# Substitutions in a minibinder against an archaeal HxlR-type protein

The target was an archaeal protein containing an HxlR-type helix-turn-helix domain. Its binding site spanned helices and neighboring loops and strands, mixing positively charged side chains with nonpolar patches.

Target sequence: MLNEKCYVEDLLTYLGKKWTLPILRYLFGHNKLRFNELMKHIGEITPRSLSQRLKELIGLGIINKQQFNEIPPRVEYSLTESGRDLTNFFKGLEEWGKKWGEKTFLKTQFYRDEMLLSIKRE

Starting minibinder, 69 residues: HLSPATRELLAKFDAVVAEVGPGDTEEEQAKLLEGFLKLVKNDDDMDILGMYNAKLVEESDARAAARQQ

Backbone model:
Amino acid sequence: MLNEKCYVEDLLTYLGKKWTLPILRYLFGHNKLRFNELMKHIGEITPRSLSQRLKELIGLGIINKQQFNEIPPRVEYSLTESGRDLTNFFKGLEEWGKKWGEKTFLKTQFYRDEMLLSIKRE
Amino acid sequence: HLSPATRELLAKFDAVVAEVGPGDTEEEQAKLLEGFLKLVKNDDDMDILGMYNAKLVEESDARAAARQQ
Repeated sequence: MLNEKCYVEDLLTYLGKKWTLPILRYLFGHNKLRFNELMKHIGEITPRSLSQRLKELIGLGIINKQQFNEIPPRVEYSLTESGRDLTNFFKGLEEWGKKWGEKTFLKTQFYRDEMLLSIKRE
Repeated sequence: HLSPATRELLAKFDAVVAEVGPGDTEEEQAKLLEGFLKLVKNDDDMDILGMYNAKLVEESDARAAARQQ
């Protein structure tokens, strides 16, 4: 008889979808954001994909949507209490970046720049 | 109350959907994206598109759920 369910696996299924972590990252860093602000922060996401991911995160209780009846109407997204608890892991990612980021990404940027200079000579 | 400009934009979004379809397929979604983005001029328009797309997503999910019945 098995009563156990690994909720981490369920969570990873949703977090692993494209754009979900970027959405949460920017909401972790801001109190609240409008749709256009999320589009700007993320960059290459389509409006349809953003709407779909937002619906999923709302359905999970991770983010909140609040609509204000203004002209034009204003909609804002923010983390719920559950969402703030979940996204605390970004603090660990930030600490990792402070310790390892320069070593990791400066080398990557240098390699990329070297390759670009080689291409231009051809 | 919606401004006249907002009502006009929403009507143009409706016209794109009427021509392309409601976005239930990837092909329709790609065509809708092209049509919608030609109509969005600023941040407020993008927010309005976000609200419009939320409705389309809800409707698409409802149709998919109905087919599962």

The binder's third helix supplied most of the starting contacts. Each trial was compared with the baseline, the best design up to that point. All structures and outcomes were computational predictions, not experimental measurements.

## Trial 1: E58D

Binder Glu58, in helix 3, lay against target Lys55 and formed a salt bridge with it. The E58D variant's predicted grip on the target was tighter than before, and it became the baseline. Asp58 kept the bridge without the packing. The shorter side chain may have paired the charges at a smaller cost in flexibility.

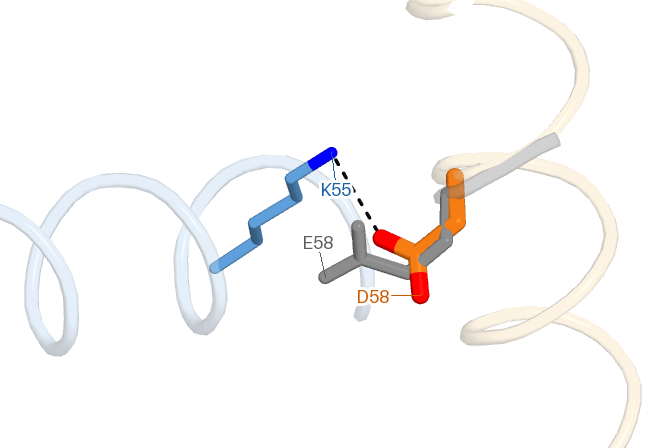
E58D beside target Lys55, with the old side chain gray, the new one orange and the target blue. In every panel, a dashed line is a polar contact in that particular model; the text goes by what most predictions agree on, which may be fewer bonds.

## Trial 2: N53V

Binder Asn53, in helix 3, rested on target Pro47 and Arg48. With N53V, the modelled association was favored over the baseline, and the substitution was kept. Valine retained both contacts, although binder Gly50 lost a backbone hydrogen bond to target Ser51. A nonpolar side chain probably suited the proline ring and arginine's hydrocarbon stem better than an amide did.

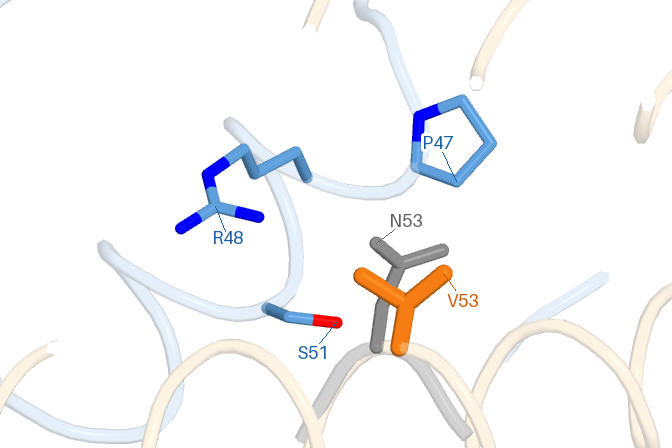
N53V with target Pro47, Arg48 and Ser51.

## Trial 3: G23Y

Binder Gly23, in the loop before helix 2, grazed target Arg48. The binder bearing G23Y was predicted to underperform the baseline by a wide margin. No reliable bound arrangement emerged. The loop may have needed glycine's backbone freedom, or lacked room for a ring.

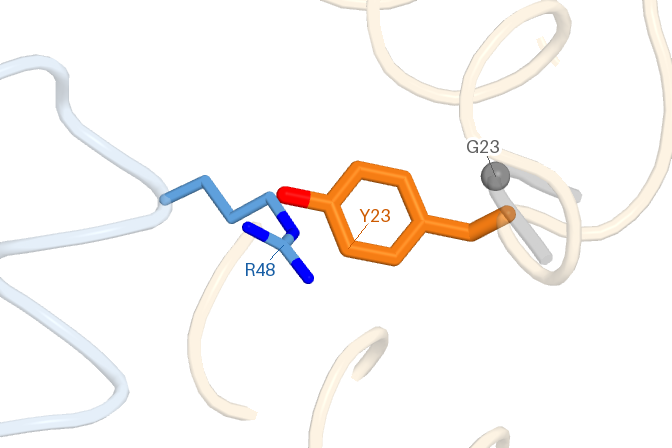
G23Y near target Arg48.

## Trial 4: D61E

Binder Asp61, in helix 3, shared target Lys55 with binder Asp58 through a salt bridge. After D61E, the computed interface was plausibly less stable. Glu61 still made the bridge, so the contacts did not explain the decline, though the longer side chain may have been costlier to hold in place.

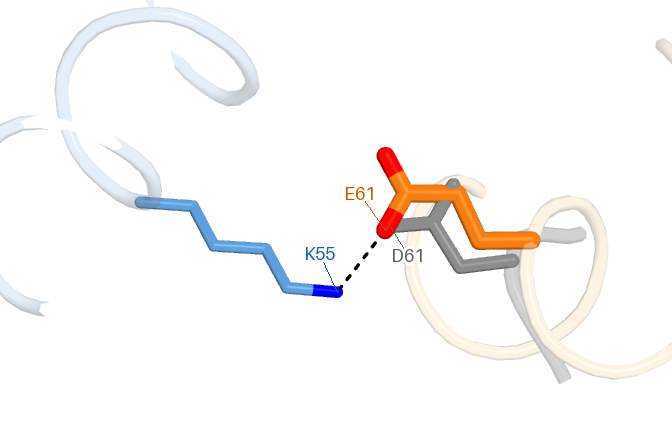
D61E beside target Lys55.

## Trial 5: D43H+D61E

In helix 3, binder Asp43 touched target Asn36 and paired with target Lys40, while binder Asp61 paired with target Lys55. The D43H+D61E variant's predicted grip was far looser than before, and the binder could not be placed with confidence. Losing the charge opposite Lys40 probably added to the penalty from D61E, but D43H was not tested alone.

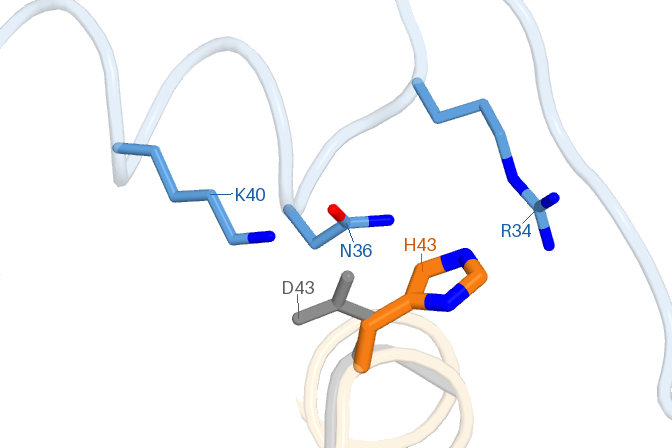
D43H overlaid on the earlier pose, with target Arg34, Asn36 and Lys40.

## Trial 6: M46H

Binder Met46, in helix 3, nestled against target Phe35, Asn36 and Met39. For the binder carrying M46H, computed association was strongly disfavored relative to the baseline. Its position on the target became uncertain. A rigid, polar ring was probably a poor replacement for flexible methionine on this largely nonpolar patch.

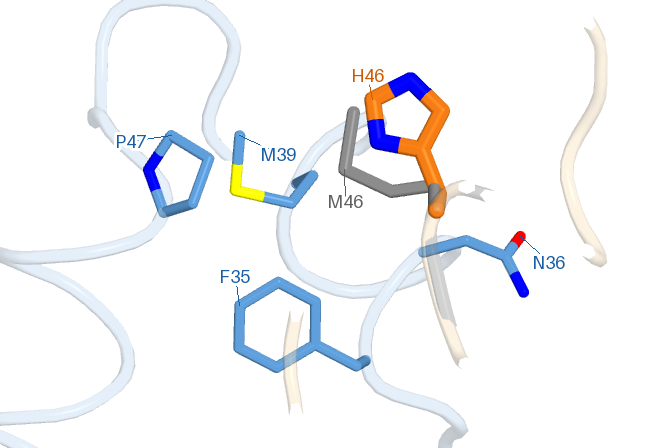
M46H overlaid on the earlier pose, with target Phe35, Asn36, Met39 and Pro47.

## Trial 7: H1M+D47S

The binder's N-terminal His1 only brushed target Ile71. Binder Asp47, in helix 3, formed a salt bridge with target Arg34 and hydrogen bonds to the target's Asn36 side chain and Phe35 and Asn36 backbone. The binder bearing H1M+D47S fell far short of the baseline in the prediction, with no dependable binding geometry. Disruption of the aspartate's network was the likelier cause, although the substitutions were not separated.

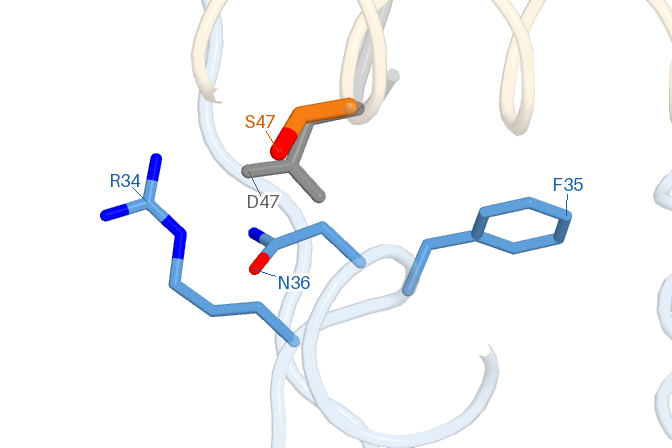
D47S overlaid on the earlier pose, with target Arg34, Phe35 and Asn36.

## Trial 8: G50K

Binder Gly50, in helix 3, made slight contact with target Phe35 and Ser51. After G50K, the modelled interface was plausibly much less stable, and no trustworthy placement was found. The helix probably ran too close to the target here to admit a lysine.

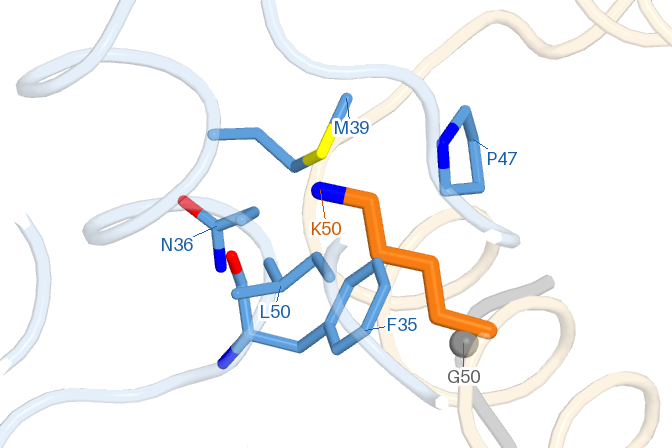
G50K overlaid on the earlier pose, with target Phe35, Asn36, Met39, Pro47 and Leu50.

## Trial 9: G50F

G50F put an aromatic ring at the same binder position, facing target Phe35 and Ser51. The variant's predicted grip was far looser than the baseline's, and its bound orientation was unresolved. With both a charged and a nonpolar replacement faring badly, bulk seemed the shared problem.

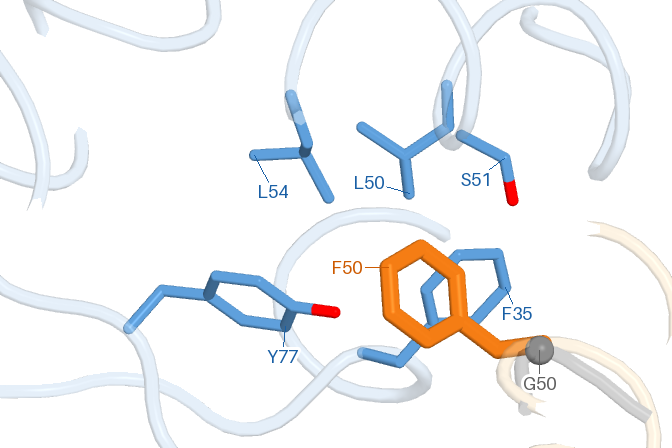
G50F overlaid on the earlier pose, with target Phe35, Leu50, Ser51, Leu54 and Tyr77.

## Trial 10: M46T

M46T replaced the binder methionine that covered target Phe35, Asn36 and Met39. Predicted association was heavily disfavored relative to the baseline. The threonine reached only Asn36, and binder Val57 lost contact with target Gln52. The short, polar side chain apparently could not span the nonpolar patch.

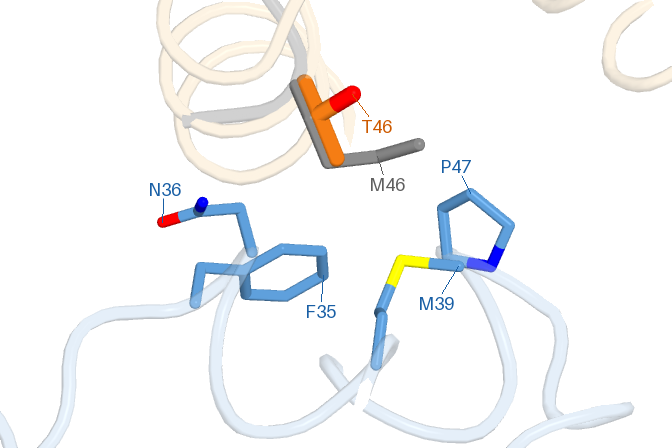
M46T with target Phe35, Asn36, Met39 and Pro47.

## Trial 11: D47R

D47R reversed the charge of binder Asp47, the partner of target Arg34, Phe35 and Asn36. This binder was computed to underperform the baseline severely, and it settled into no credible pose. Arginine probably repelled Arg34 and could not accept the hydrogen bonds that the carboxylate had.

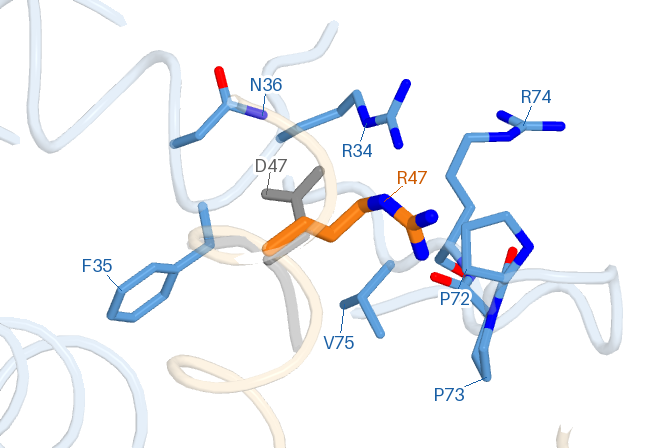
D47R overlaid on the earlier pose, with target Arg34 to Asn36 and Pro72 to Val75.

## Trial 12: V20I+Q29A

Binder Val20, in helix 1, had no lasting target contact, while binder Gln29, in helix 2, leaned on target Arg48. After V20I+Q29A, the predicted interface was plausibly far less stable.

Neither new residue engaged the target consistently. Binder Glu26 gained hydrogen bonds to target Trp19 and Ser49, while binder Leu2, Leu33 and Met46 lost target Pro73, Pro47 and Phe35, respectively. This suggested that the binder had shifted, though the contacts did not show which substitution was responsible.

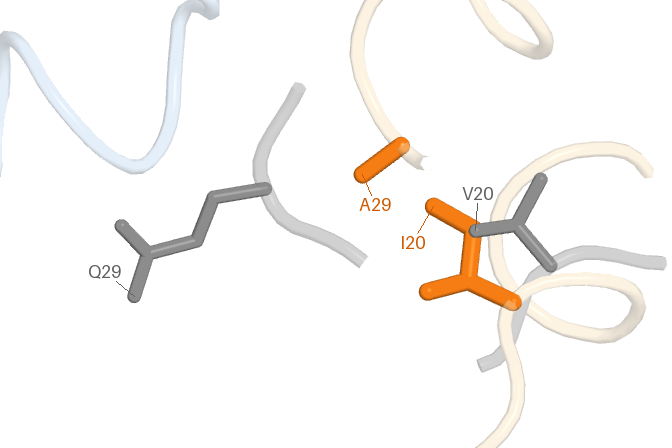
V20I+Q29A, with the old binder laid onto the new pose and no target residue close enough to draw.

## Trial 13: L33D+M51I

Binder Leu33, in helix 2, sat against target Thr46 and Pro47, and binder Met51, in helix 3, against target Pro73 and Val75. The L33D+M51I variant's predicted grip was tighter than before, and both substitutions joined the baseline.

Asp33 kept leucine's contacts, reached target Arg48, and hydrogen-bonded to Thr46 and the Arg48 backbone. Ile51 retained methionine's partners. Binder Leu37 and Ile48 gained contact with target Pro47 and Pro72, respectively, while binder Asp44 lost its salt bridge to target Arg34. The new carboxylate may have capped the start of a target helix, where backbone NH groups lack partners, but neither substitution could be credited alone.

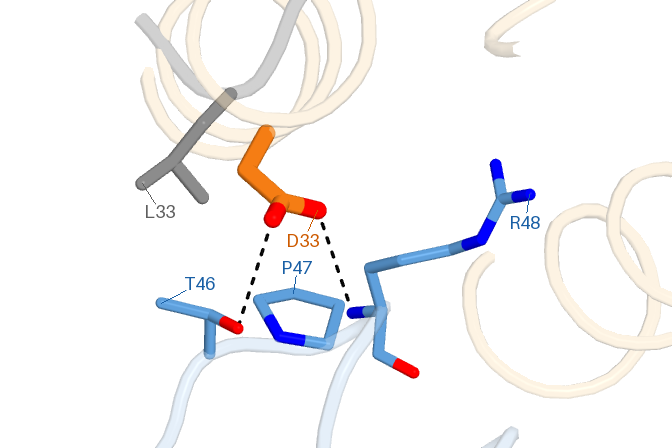
L33D with target Thr46, Pro47 and Arg48.

## Trial 14: M46I+I48E

In helix 3, binder Met46 still touched target Phe35, Asn36 and Met39, and binder Ile48 touched target Pro72. With M46I+I48E, modelled association was on par with the baseline, which stayed unchanged.

Ile46 contacted only Asn36, Glu48 skimmed target Pro72 and Pro73, and binder Ile51 lost Pro73. These thinner contacts did not explain the even result. Isoleucine's nonpolar character may have mattered, since threonine had fared much worse with the same contact, albeit in a different background.

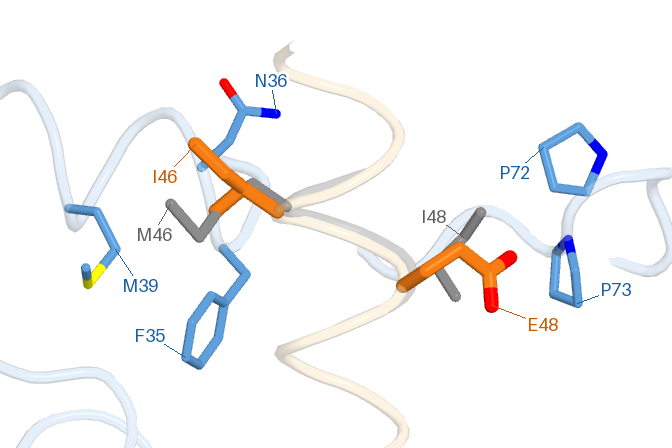
M46I+I48E with target Phe35, Asn36, Met39, Pro72 and Pro73.

## Trial 15: Q29A

Q29A shortened the binder glutamine lying against target Arg48. This binder was predicted to perform like the baseline and was not carried forward. Alanine scarcely reached Arg48, suggesting that the contact was dispensable here. That cast suspicion on V20I or the combination in trial 12, although binder Asp33 might now have compensated by holding Arg48.

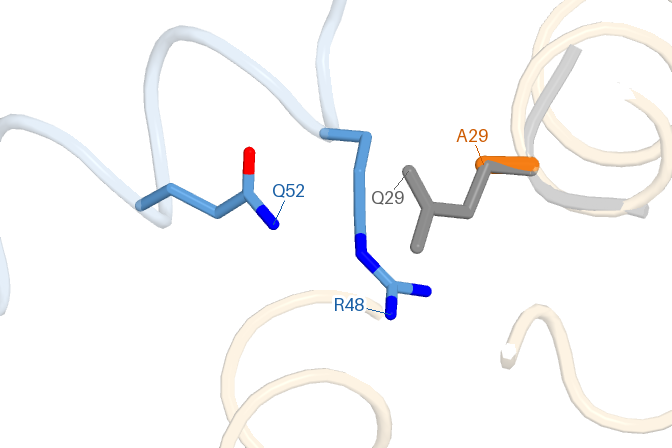
Q29A with target Arg48 and Gln52.

## Trial 16: M46A+D47E

Binder Met46 spanned target Phe35, Asn36 and Met39, while binder Asp47 bonded to target Arg34 and Asn36. After M46A+D47E, the computed interface was plausibly much less stable. Ala46 touched only Asn36, and Glu47 rested on Arg34 without the salt bridge or hydrogen bonds. Binder Asp43 traded its packing against Asn36 for a hydrogen bond. Lost nonpolar surface and a displaced carboxylate could both have contributed.

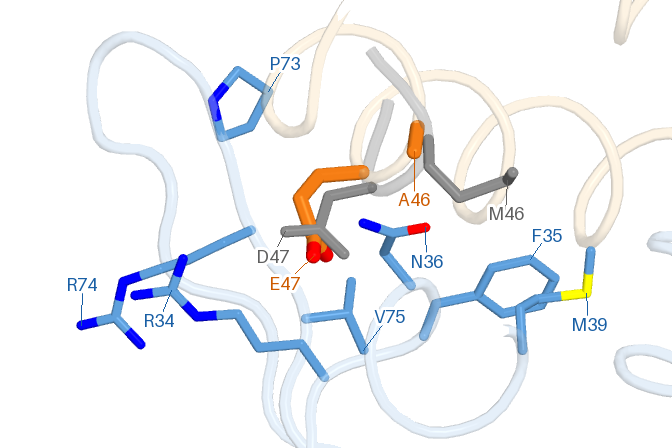
M46A+D47E with target residues including Arg34, Phe35, Asn36 and Met39.

## The resulting design and the target's preferences

The best design came from trial 13 and carried L33D+M51I+N53V+E58D. It was predicted to bind far better than the start.

Final sequence: HLSPATRELLAKFDAVVAEVGPGDTEEEQAKLDEGFLKLVKNDDDMDILGIYVAKLVDESDARAAARQQ

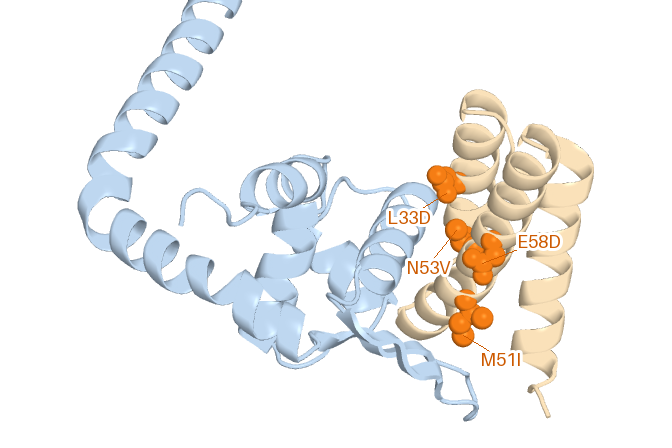
The final complex, with the target pale blue, the binder pale orange and the changed side chains as orange spheres.

The predictions favored short acidic side chains at the binder's polar contacts: Asp47 against target Arg34 and Asn36, Asp43 against target Lys40, and Asp58 and Asp61 against target Lys55. At the last two positions, aspartate beat glutamate directly. Binder Asp33, facing target Thr46 and the Arg48 backbone, was favored together with Ile51.

Between these anchors, the predictions favored nonpolar packing: binder Met46 on target Phe35 and Met39, binder Val53 on target Pro47 and Arg48, and binder Ile51 on target Pro73 and Val75. Isoleucine was tolerated at binder position 46 alongside I48E. The changes to avoid, according to the predictions, were polar replacements for binder Met46, loss of binder Asp47, and bulky side chains in place of binder Gly23 or Gly50, where sparse contacts did not mean room to grow.